# Editing a minibinder against lipoprotein LpqN

The target is lipoprotein LpqN from Intrasporangium, possibly just one domain of it.

Target sequence: MPVDAADAVLGRSGTYSVLPPAGWGEATDAVGAVPGIDLVLMSSEKAAGFNTNLVIHVAPGDAALLATELATGREELADLGRTVSDAPGVTVGGVRATGFTTSFSQQGVEVVARSYGVHHDSHVYLLTLSSGTTASTQAAADFAEILESWTWT

Starting binder sequence: DDDDDDDDEDEATGLLFLILYSIYIAFMAANGKSPEEIYEIYQDMLAAYRRFRRERRRRRREREEERR

Co-folded model of the target and the binder:
Amino acid sequence: MPVDAADAVLGRSGTYSVLPPAGWGEATDAVGAVPGIDLVLMSSEKAAGFNTNLVIHVAPGDAALLATELATGREELADLGRTVSDAPGVTVGGVRATGFTTSFSQQGVEVVARSYGVHHDSHVYLLTLSSGTTASTQAAADFAEILESWTWT
Amino acid sequence: DDDDDDDDEDEATGLLFLILYSIYIAFMAANGKSPEEIYEIYQDMLAAYRRFRRERRRRRREREEERR
Repeated sequence: MPVDAADAVLGRSGTYSVLPPAGWGEATDAVGAVPGIDLVLMSSEKAAGFNTNLVIHVAPGDAALLATELATGREELADLGRTVSDAPGVTVGGVRATGFTTSFSQQGVEVVARSYGVHHDSHVYLLTLSSGTTASTQAAADFAEILESWTWT
Repeated sequence: DDDDDDDDEDEATGLLFLILYSIYIAFMAANGKSPEEIYEIYQDMLAAYRRFRRERRRRRREREEERR
């Protein structure tokens, strides 16, 4: 635990920062050269067989691009036969965001993912929170904590 | 001359890909995968996603032609 100070982590884009919840850490470097992945936060301990995590993807874009990406994503999930349901709305740095939820089974682990799109200035942000299905209430609480700390820079 | 590799890789990474990759990041971290192994999985998933999107685009164009 030698790291001290603010604990805040900055997205690779430099446009925002957040505070990871207790027991979470930054895992962005694990995915190194993946284009557009801006920040990865991950719980160090499993809950319901899965490390809860948040992946943030950033790309240049406007509100129209965001709407298209969200619609395309829902269509693609439907084409794969996945169930898609609405997720509760959230606020990200003062910006209202709606999202959707889908579920997967991965190697015997039931996983739920919640995805949200945000347009701010000249960028589109896609946030995906993933957790074990039975840990989803705690994951939502941790996500809310991250979002409360969200600061545009 | 239908060139559907036009720039869809250069545009935004699709939301479906992000969801699937996010799940795999957690699994890879839990299993101690090497950085090279993680990058190979990324490349395989991206190639599969590009194929999926190309097929979807082809089917949509066919439906549009049928609807005249």

Every structure and every effect on binding described here comes from computation, not from an experiment.

## Design 1: p.Tyr42Phe/p.Tyr49Arg

Is predicted binding tighter or looser after p.Tyr42Phe/p.Tyr49Arg?

Prediction: Looser.

Both positions lie in the binder's second helix. In the starting design, our first baseline, Tyr42 rests against the target's Val34 and Pro35, and Tyr49 hydrogen-bonds to the target's Glu76. Arginine might seem a natural partner for glutamate, but the edited binder cannot be placed reliably, so there are no new contacts to explain the loss. The baseline stays.

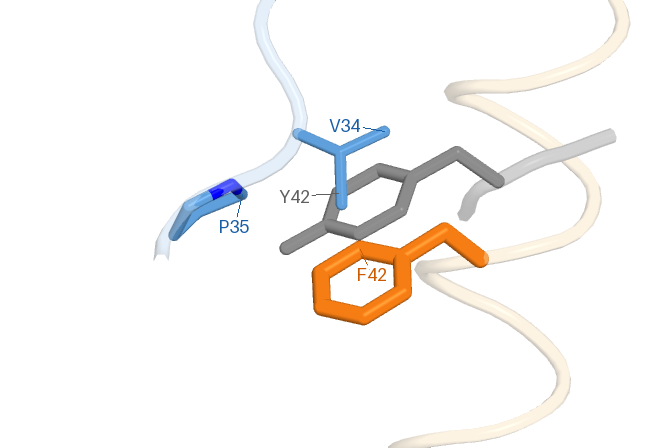
The binder's p.Tyr42Phe edit beside target Val34 and Pro35, with the old side chain gray, the new one orange and target residues blue. Each close-up shows one of several predicted models, with close polar atoms joined by dashes; the text counts only contacts that most of the models share.

## Design 2: p.Tyr21Val/p.Phe52Met

Could you tell me whether p.Tyr21Val/p.Phe52Met improves predicted affinity?

Prediction: No, affinity holds about steady.

In the binder's first helix, Tyr21 leans on the target's Val34, which the shorter valine only grazes. In the second, Met52 keeps phenylalanine's contact with target Glu76 but lets go of Leu80. Other binder contacts shift too, with Ile23 trading target Phe50 and Gln106 for Ala113, so gains may offset losses. Neither edit is kept.

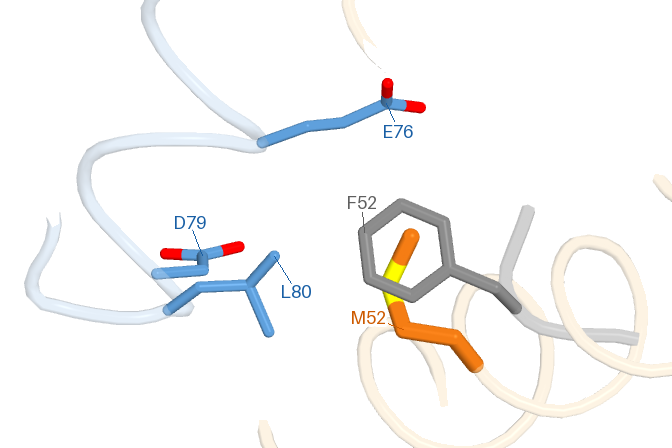
The binder's p.Phe52Met edit with target Glu76, Asp79 and Leu80.

## Design 3: p.Tyr24Asn/p.Arg53Phe

Is p.Tyr24Asn/p.Arg53Phe expected to weaken the interaction?

Prediction: Yes, it weakens it.

The binder's Tyr24, in the first helix, only brushes target Gln106, while Arg53, in the second, forms a salt bridge with target Glu76. Phenylalanine has no charge to offer that acidic patch, a plausible cause. With paired edits and no trustworthy model of the complex, that remains an inference. Both edits are dropped.

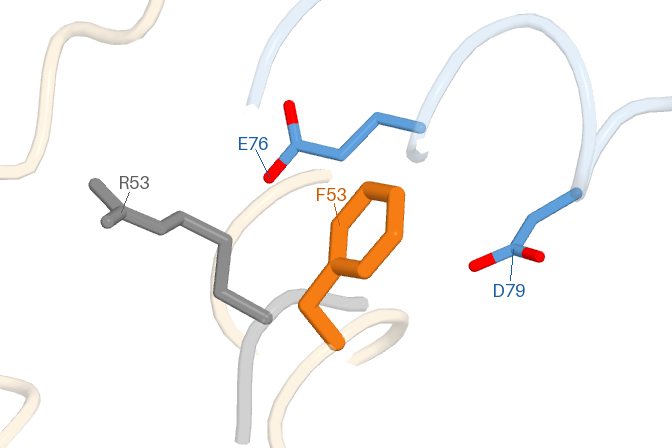
The binder's p.Arg53Phe edit with target Glu76 and Asp79.

## Design 4: p.Leu15Glu/p.Phe27Gly

If the baseline acquires p.Leu15Glu/p.Phe27Gly, which way does modelled binding move?

Prediction: Downward, most likely.

Both edits remove hydrophobic side chains from the binder's first helix. Leu15 sits against the target's Phe100, Ser115 and Leu126. Glu15 keeps Leu126 and makes a backbone hydrogen bond to target Glu69, but brings the two negative charges close together. Gly27 gives up phenylalanine's contact with target Gln107, and glycine tends to destabilize helices. Either edit could be responsible, and neither is kept.

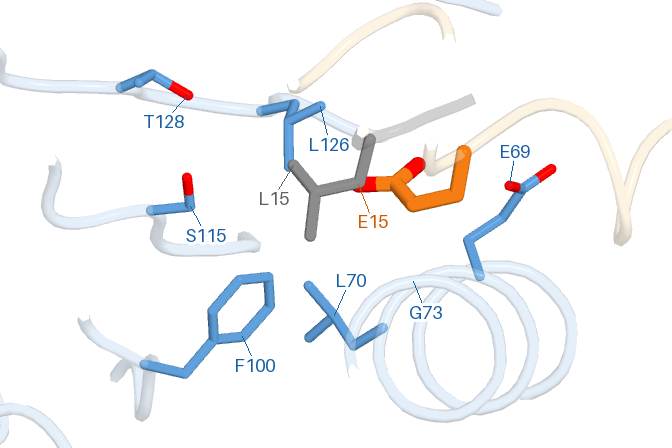
The binder's p.Leu15Glu edit among target residues including Glu69, Phe100, Ser115 and Leu126.

## Design 5: p.Leu15Val/p.Leu18Lys

Is the p.Leu15Val/p.Leu18Lys variant predicted to strengthen or weaken binding?

Prediction: It strengthens binding.

The binder's Val15 leaves target Phe100 and Ser115, keeps Leu126, and settles against Glu69, Leu70 and Gly73 on a target helix. A compact, uncharged side chain may fit well there. One turn along, binder Lys18 retains leucine's contacts with target His57 and Leu126, as lysine's long hydrocarbon stem can stand in for a hydrophobic residue. The credit cannot be divided, and both edits enter the baseline.

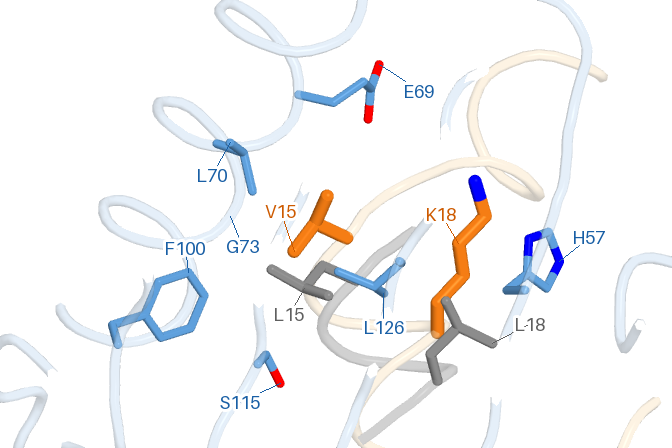
The binder's p.Leu15Val/p.Leu18Lys edits with target residues including His57, Glu69, Leu70, Gly73 and Leu126.

## Design 6: p.Lys18Asn/p.Ala26Lys

Does p.Lys18Asn/p.Ala26Lys make computed binding tighter or looser?

Prediction: Much looser.

Asparagine lacks the long stem that binder Lys18 can lay against target His57 and Leu126. Further along the first helix, Ala26 lightly touches the target's Met42, Asn53 and Val55, where lysine might have to bury an unpaired charge. Both explanations are tentative, because no dependable bound arrangement emerges. The baseline is unchanged.

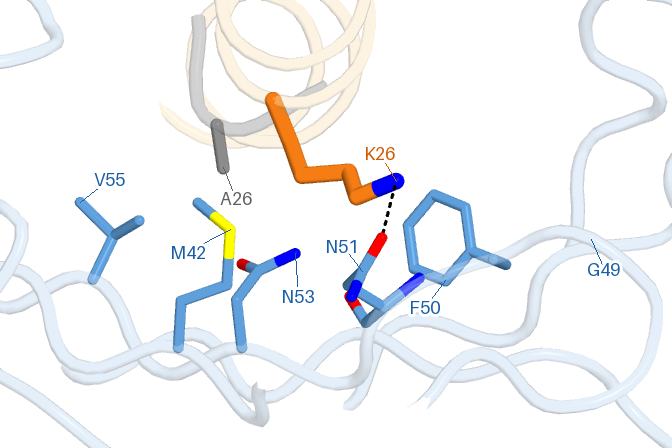
The binder's p.Ala26Lys edit with target residues including Met42, Asn53 and Val55.

## Design 7: p.Leu20Ala/p.Ala26Tyr

Would you say that p.Leu20Ala/p.Ala26Tyr improves modelled affinity?

Prediction: No, affinity is about the same.

Shortening binder Leu20, in the first helix, removes its contact with target Phe104. Tyr26, meanwhile, reaches the target's Met42, Phe50 and Asn51, and hydrogen-bonds to Asn51, including its backbone. The gain may cancel the loss. Position 26 evidently has room for a ring, so bulk alone is unlikely to explain the lysine result. Neither edit is kept.

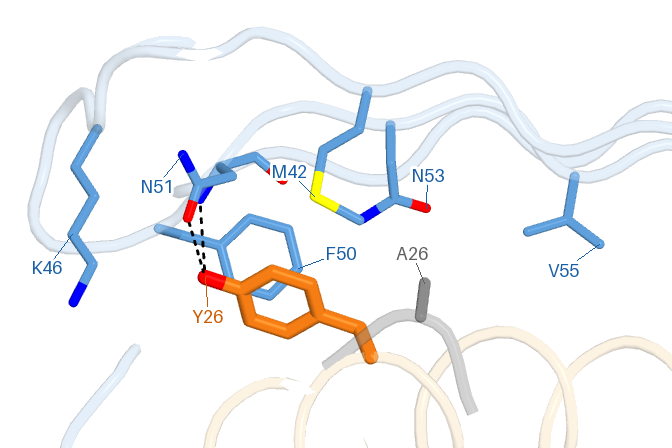
The binder's p.Ala26Tyr edit with target residues including Met42, Phe50 and Asn51.

## Design 8: p.Tyr21Phe/p.Ala30Gln

Does p.Tyr21Phe/p.Ala30Gln weaken the predicted interaction?

Prediction: No, the interaction tightens.

The binder's Phe21 meets the same target loop residues as tyrosine, Val34 and Ile37, and losing the hydroxyl may suit these greasy neighbours. Near the end of the first helix, Ala30 touches target Met42 and Asn51, whereas the longer, polar Gln30 reaches target Lys46 instead. Either change could supply the gain, and both join the baseline.

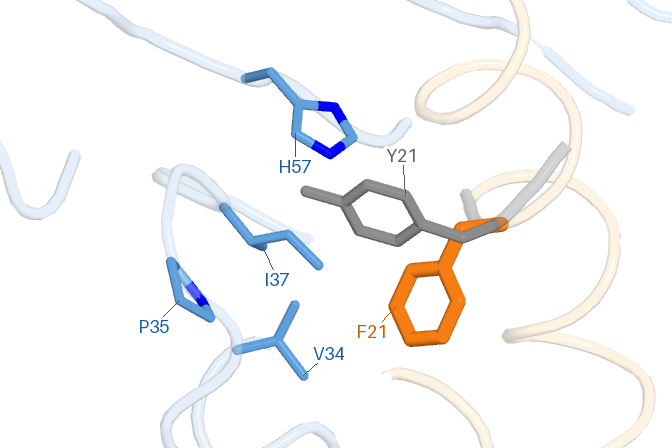
The binder's p.Tyr21Phe edit with target Val34, Pro35, Ile37 and His57.

## Design 9: p.Phe27Ile/p.Phe52Lys

Suppose the baseline takes on p.Phe27Ile/p.Phe52Lys: where does predicted binding go?

Prediction: Most likely down.

The binder's Phe27 now spans the target's Phe50, Gln106, Gln107, Val109 and Val111. Isoleucine, smaller and without a broad flat face, keeps only Phe50 and Gln106. Lys52 loses phenylalanine's hold on target Glu76 and Leu80 and finds no stable partner, despite the nearby acids. Binder Arg56 also loses its salt bridge to target Glu75. These losses together plausibly explain the drop, and the baseline stands.

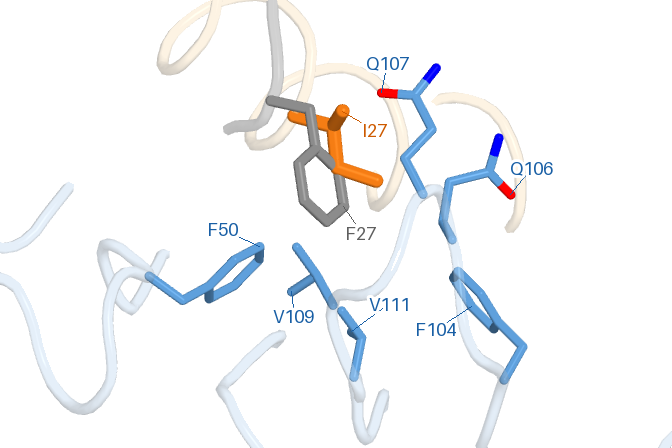
The binder's p.Phe27Ile edit with target residues including Phe50, Gln106, Gln107, Val109 and Val111.

## Design 10: p.Phe21Gly/p.Tyr42Phe

Should we expect p.Phe21Gly/p.Tyr42Phe to strengthen or weaken binding?

Prediction: It weakens binding greatly.

Glycine at binder position 21 leaves nothing to cover target Val34 and Ile37, and may loosen the first helix. Binder Phe42 keeps target Val34 but loses Pro35, and binder Tyr39 slips off Val34. The grip on this hydrophobic loop thus thins from both helices, a likely reason for so large a fall. Both edits are discarded.

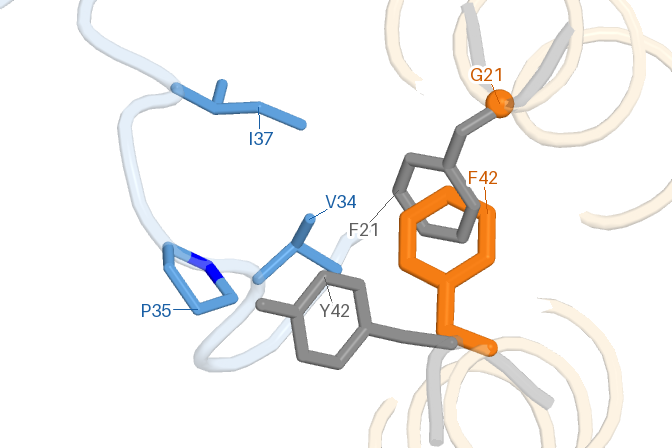
The binder's p.Tyr42Phe and p.Phe21Gly edits with target Val34, Pro35 and Ile37.

## Design 11: p.Thr13Lys/p.Ser22Tyr

Tighter or looser binding in the model after p.Thr13Lys/p.Ser22Tyr?

Prediction: Far looser.

In the loop before the binder's first helix, Thr13 skims target Glu69, and Lys13 makes fuller contact. Within the helix, Ser22 faces Val55 and Thr128 on the target's strands; tyrosine keeps these and adds Ile37 and His57. The added contacts do not explain the outcome. Perhaps the ring crowds a tight spot, since binder Ile25 loses target Val55. Neither edit is kept.

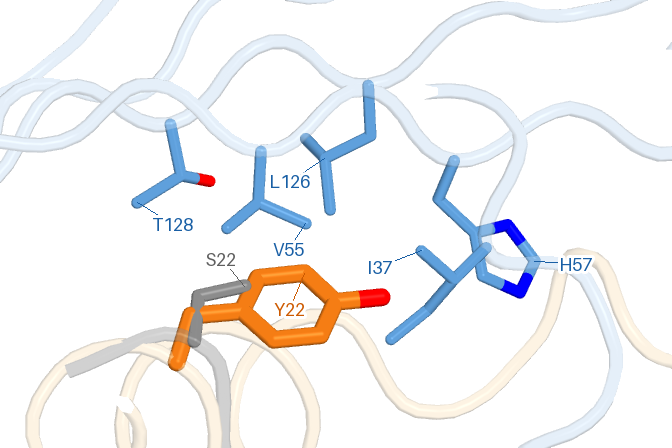
The binder's p.Ser22Tyr edit with target residues including Ile37, Val55, His57 and Thr128.

## Design 12: p.Asn31Thr/p.Tyr42Phe

May I ask whether p.Asn31Thr/p.Tyr42Phe improves computed affinity?

Prediction: No, affinity drops.

At the end of the binder's first helix, Thr31 loses asparagine's faint contact with target Gln107. Phe42 preserves tyrosine's contacts with target Val34 and Pro35, and binder Gln30 even gains a hydrogen bond to target Lys46. The contacts offer little explanation for the decline. The baseline stays.

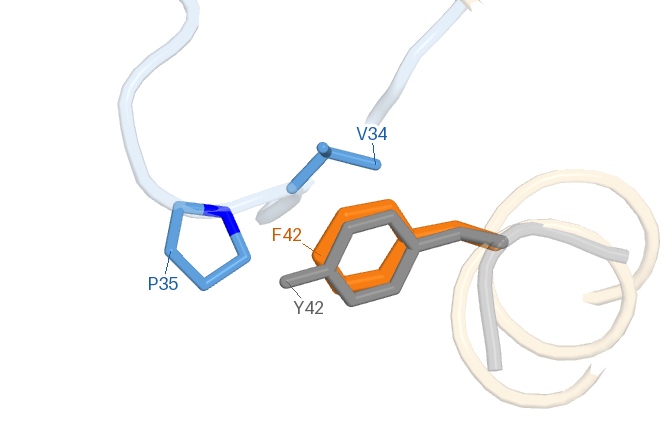
The binder's p.Tyr42Phe edit with target Val34 and Pro35.

## Design 13: p.Val15Ile/p.Tyr42Phe

Is the modelled interaction weakened by p.Val15Ile/p.Tyr42Phe?

Prediction: Yes, it is weaker.

The binder's Ile15 keeps valine's contacts with target Glu69, Leu70 and Leu126 but loses Gly73, so the extra carbon may fit less neatly. Binder Phe42 again holds target Val34 and Pro35. Every design carrying p.Tyr42Phe has fared worse, which hints that the hydroxyl matters, although that edit never appears alone. Both edits are set aside.

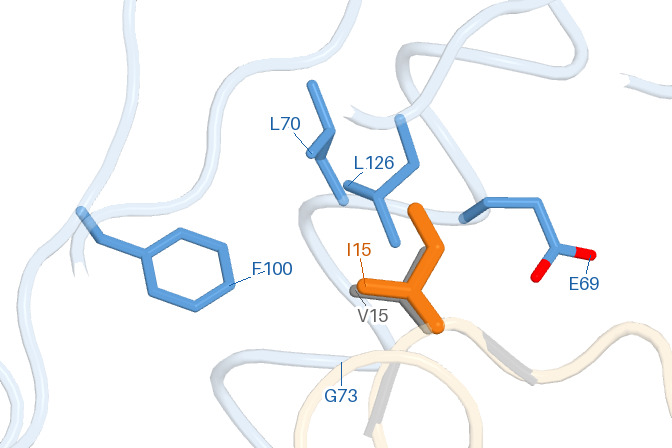
The binder's p.Val15Ile edit with target residues including Glu69, Leu70, Gly73 and Leu126.

## Design 14: p.Thr13Pro/p.Ala29Ile

With p.Thr13Pro/p.Ala29Ile added to the baseline, which way is binding expected to move?

Prediction: Upward, most likely.

The binder's Ile29, late in the first helix, keeps alanine's contact with target Met42 and extends to the target's Ala30, covering more hydrophobic surface. Pro13 gives up threonine's slight touch on target Glu69 and has no lasting partner, but may stiffen the approach to the helix. Either could help, and both are carried forward.

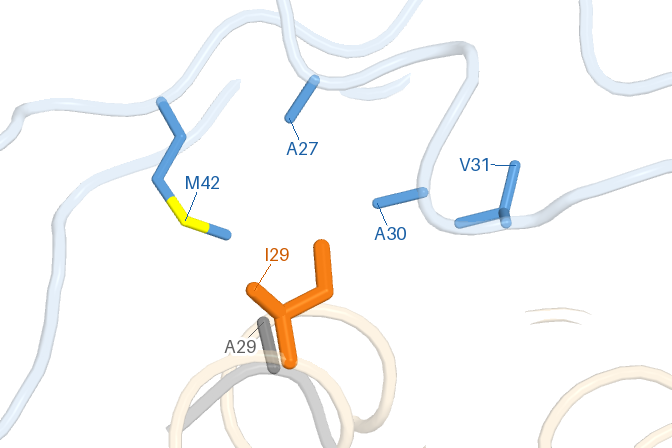
The binder's p.Ala29Ile edit with target Ala27, Ala30, Val31 and Met42.

## Design 15: p.Tyr24Trp/p.Phe52Trp

Is p.Tyr24Trp/p.Phe52Trp predicted to make binding stronger or weaker?

Prediction: Neither; it stays about the same.

In this baseline, binder Tyr24 hydrogen-bonds to target Gln106, and tryptophan keeps the contact without the bond. Binder Trp52 retains target Glu76 and Leu80 while adding Asp79. The larger rings seem to fit, but the extra surface may only make up for the lost bond. Neither is adopted.

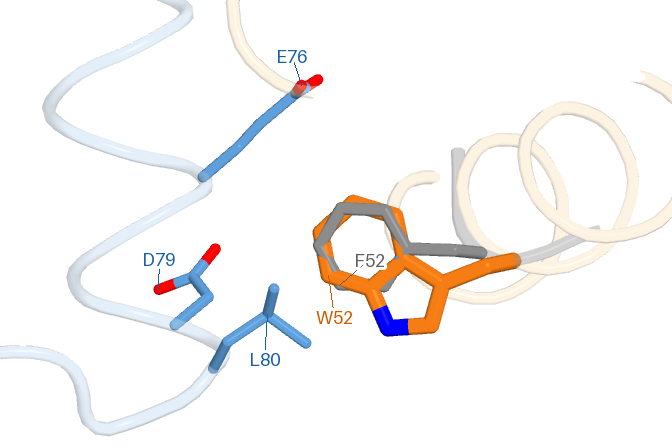
The binder's p.Phe52Trp edit with target Glu76, Asp79 and Leu80.

## Design 16: p.Ile23Leu/p.Gln30Met

Does predicted binding come out tighter or looser with p.Ile23Leu/p.Gln30Met?

Prediction: Neither, really.

In the middle of the binder's first helix, Leu23 keeps isoleucine's contacts with target Phe104 and Ala113 and adds Val111. Binder Met30 trades glutamine's partner, target Lys46, for Asn51. These look like roughly even exchanges, and the baseline remains.

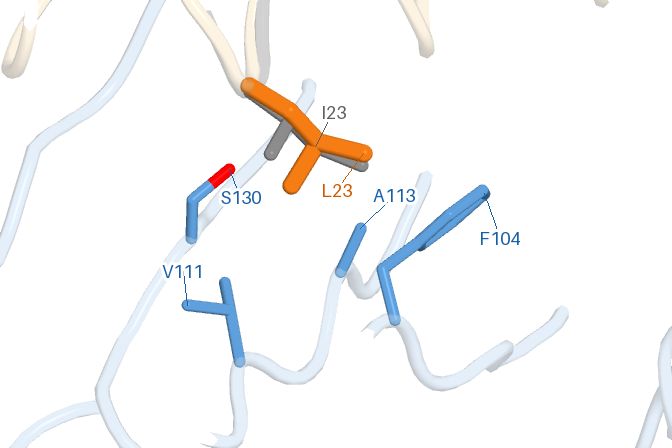
The binder's p.Ile23Leu edit with target Phe104, Val111, Ala113 and Ser130.

## The best design and what the target wants

Design 14 is the best overall, with a confidently modelled interface and far better predicted binding than the start. It carries p.Thr13Pro/p.Leu15Val/p.Leu18Lys/p.Tyr21Phe/p.Ala29Ile/p.Ala30Gln.

Final binder sequence: DDDDDDDDEDEAPGVLFKILFSIYIAFMIQNGKSPEEIYEIYQDMLAAYRRFRRERRRRRREREEERR

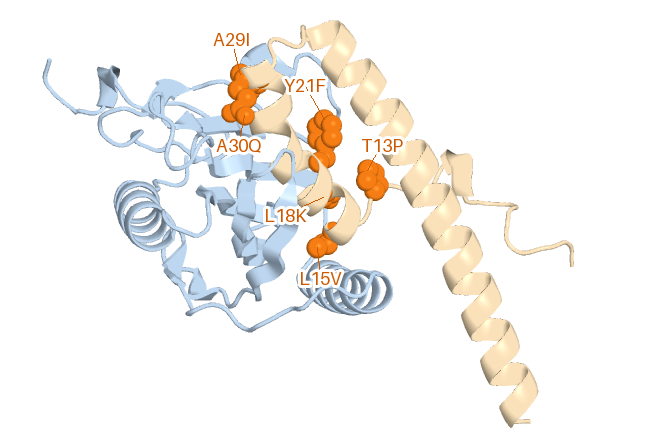
The whole final complex, with the target pale blue, the binder pale orange and side chains that differ from the start as orange spheres.

The predictions favor a largely hydrophobic first helix, though paired edits make each preference an inference. That means compact Val15 against target Leu70 and Gly73, a long stem at 18 over target His57 and Leu126, and a small residue at 22 facing target Val55. They also favor Phe21 at target Val34 and Ile37, isoleucine or leucine at 23 by target Phe104, broad Phe27 around target Phe50 and Val111, and Ile29 at target Met42. Pro13 and Gln30 accompany gains at the helix's ends. Binder Leu16, Ile19 and Ile25 add hydrophobic contacts but are never edited.

On the second helix, the predictions favor keeping Tyr42 at target Val34 and Pro35, and an uncharged, hydrophobic residue at 52 near target Leu80. Binder Tyr49, Arg53 and Arg56 supply the hydrogen bond and salt bridges to the target's acidic patch around Glu76.

They argue against glycine at binder positions 21 and 27, a negative charge at 15, a bulky ring at 22, lysine at 26 or 52, and losing Arg53. Extra contacts alone are no guarantee of better predicted binding.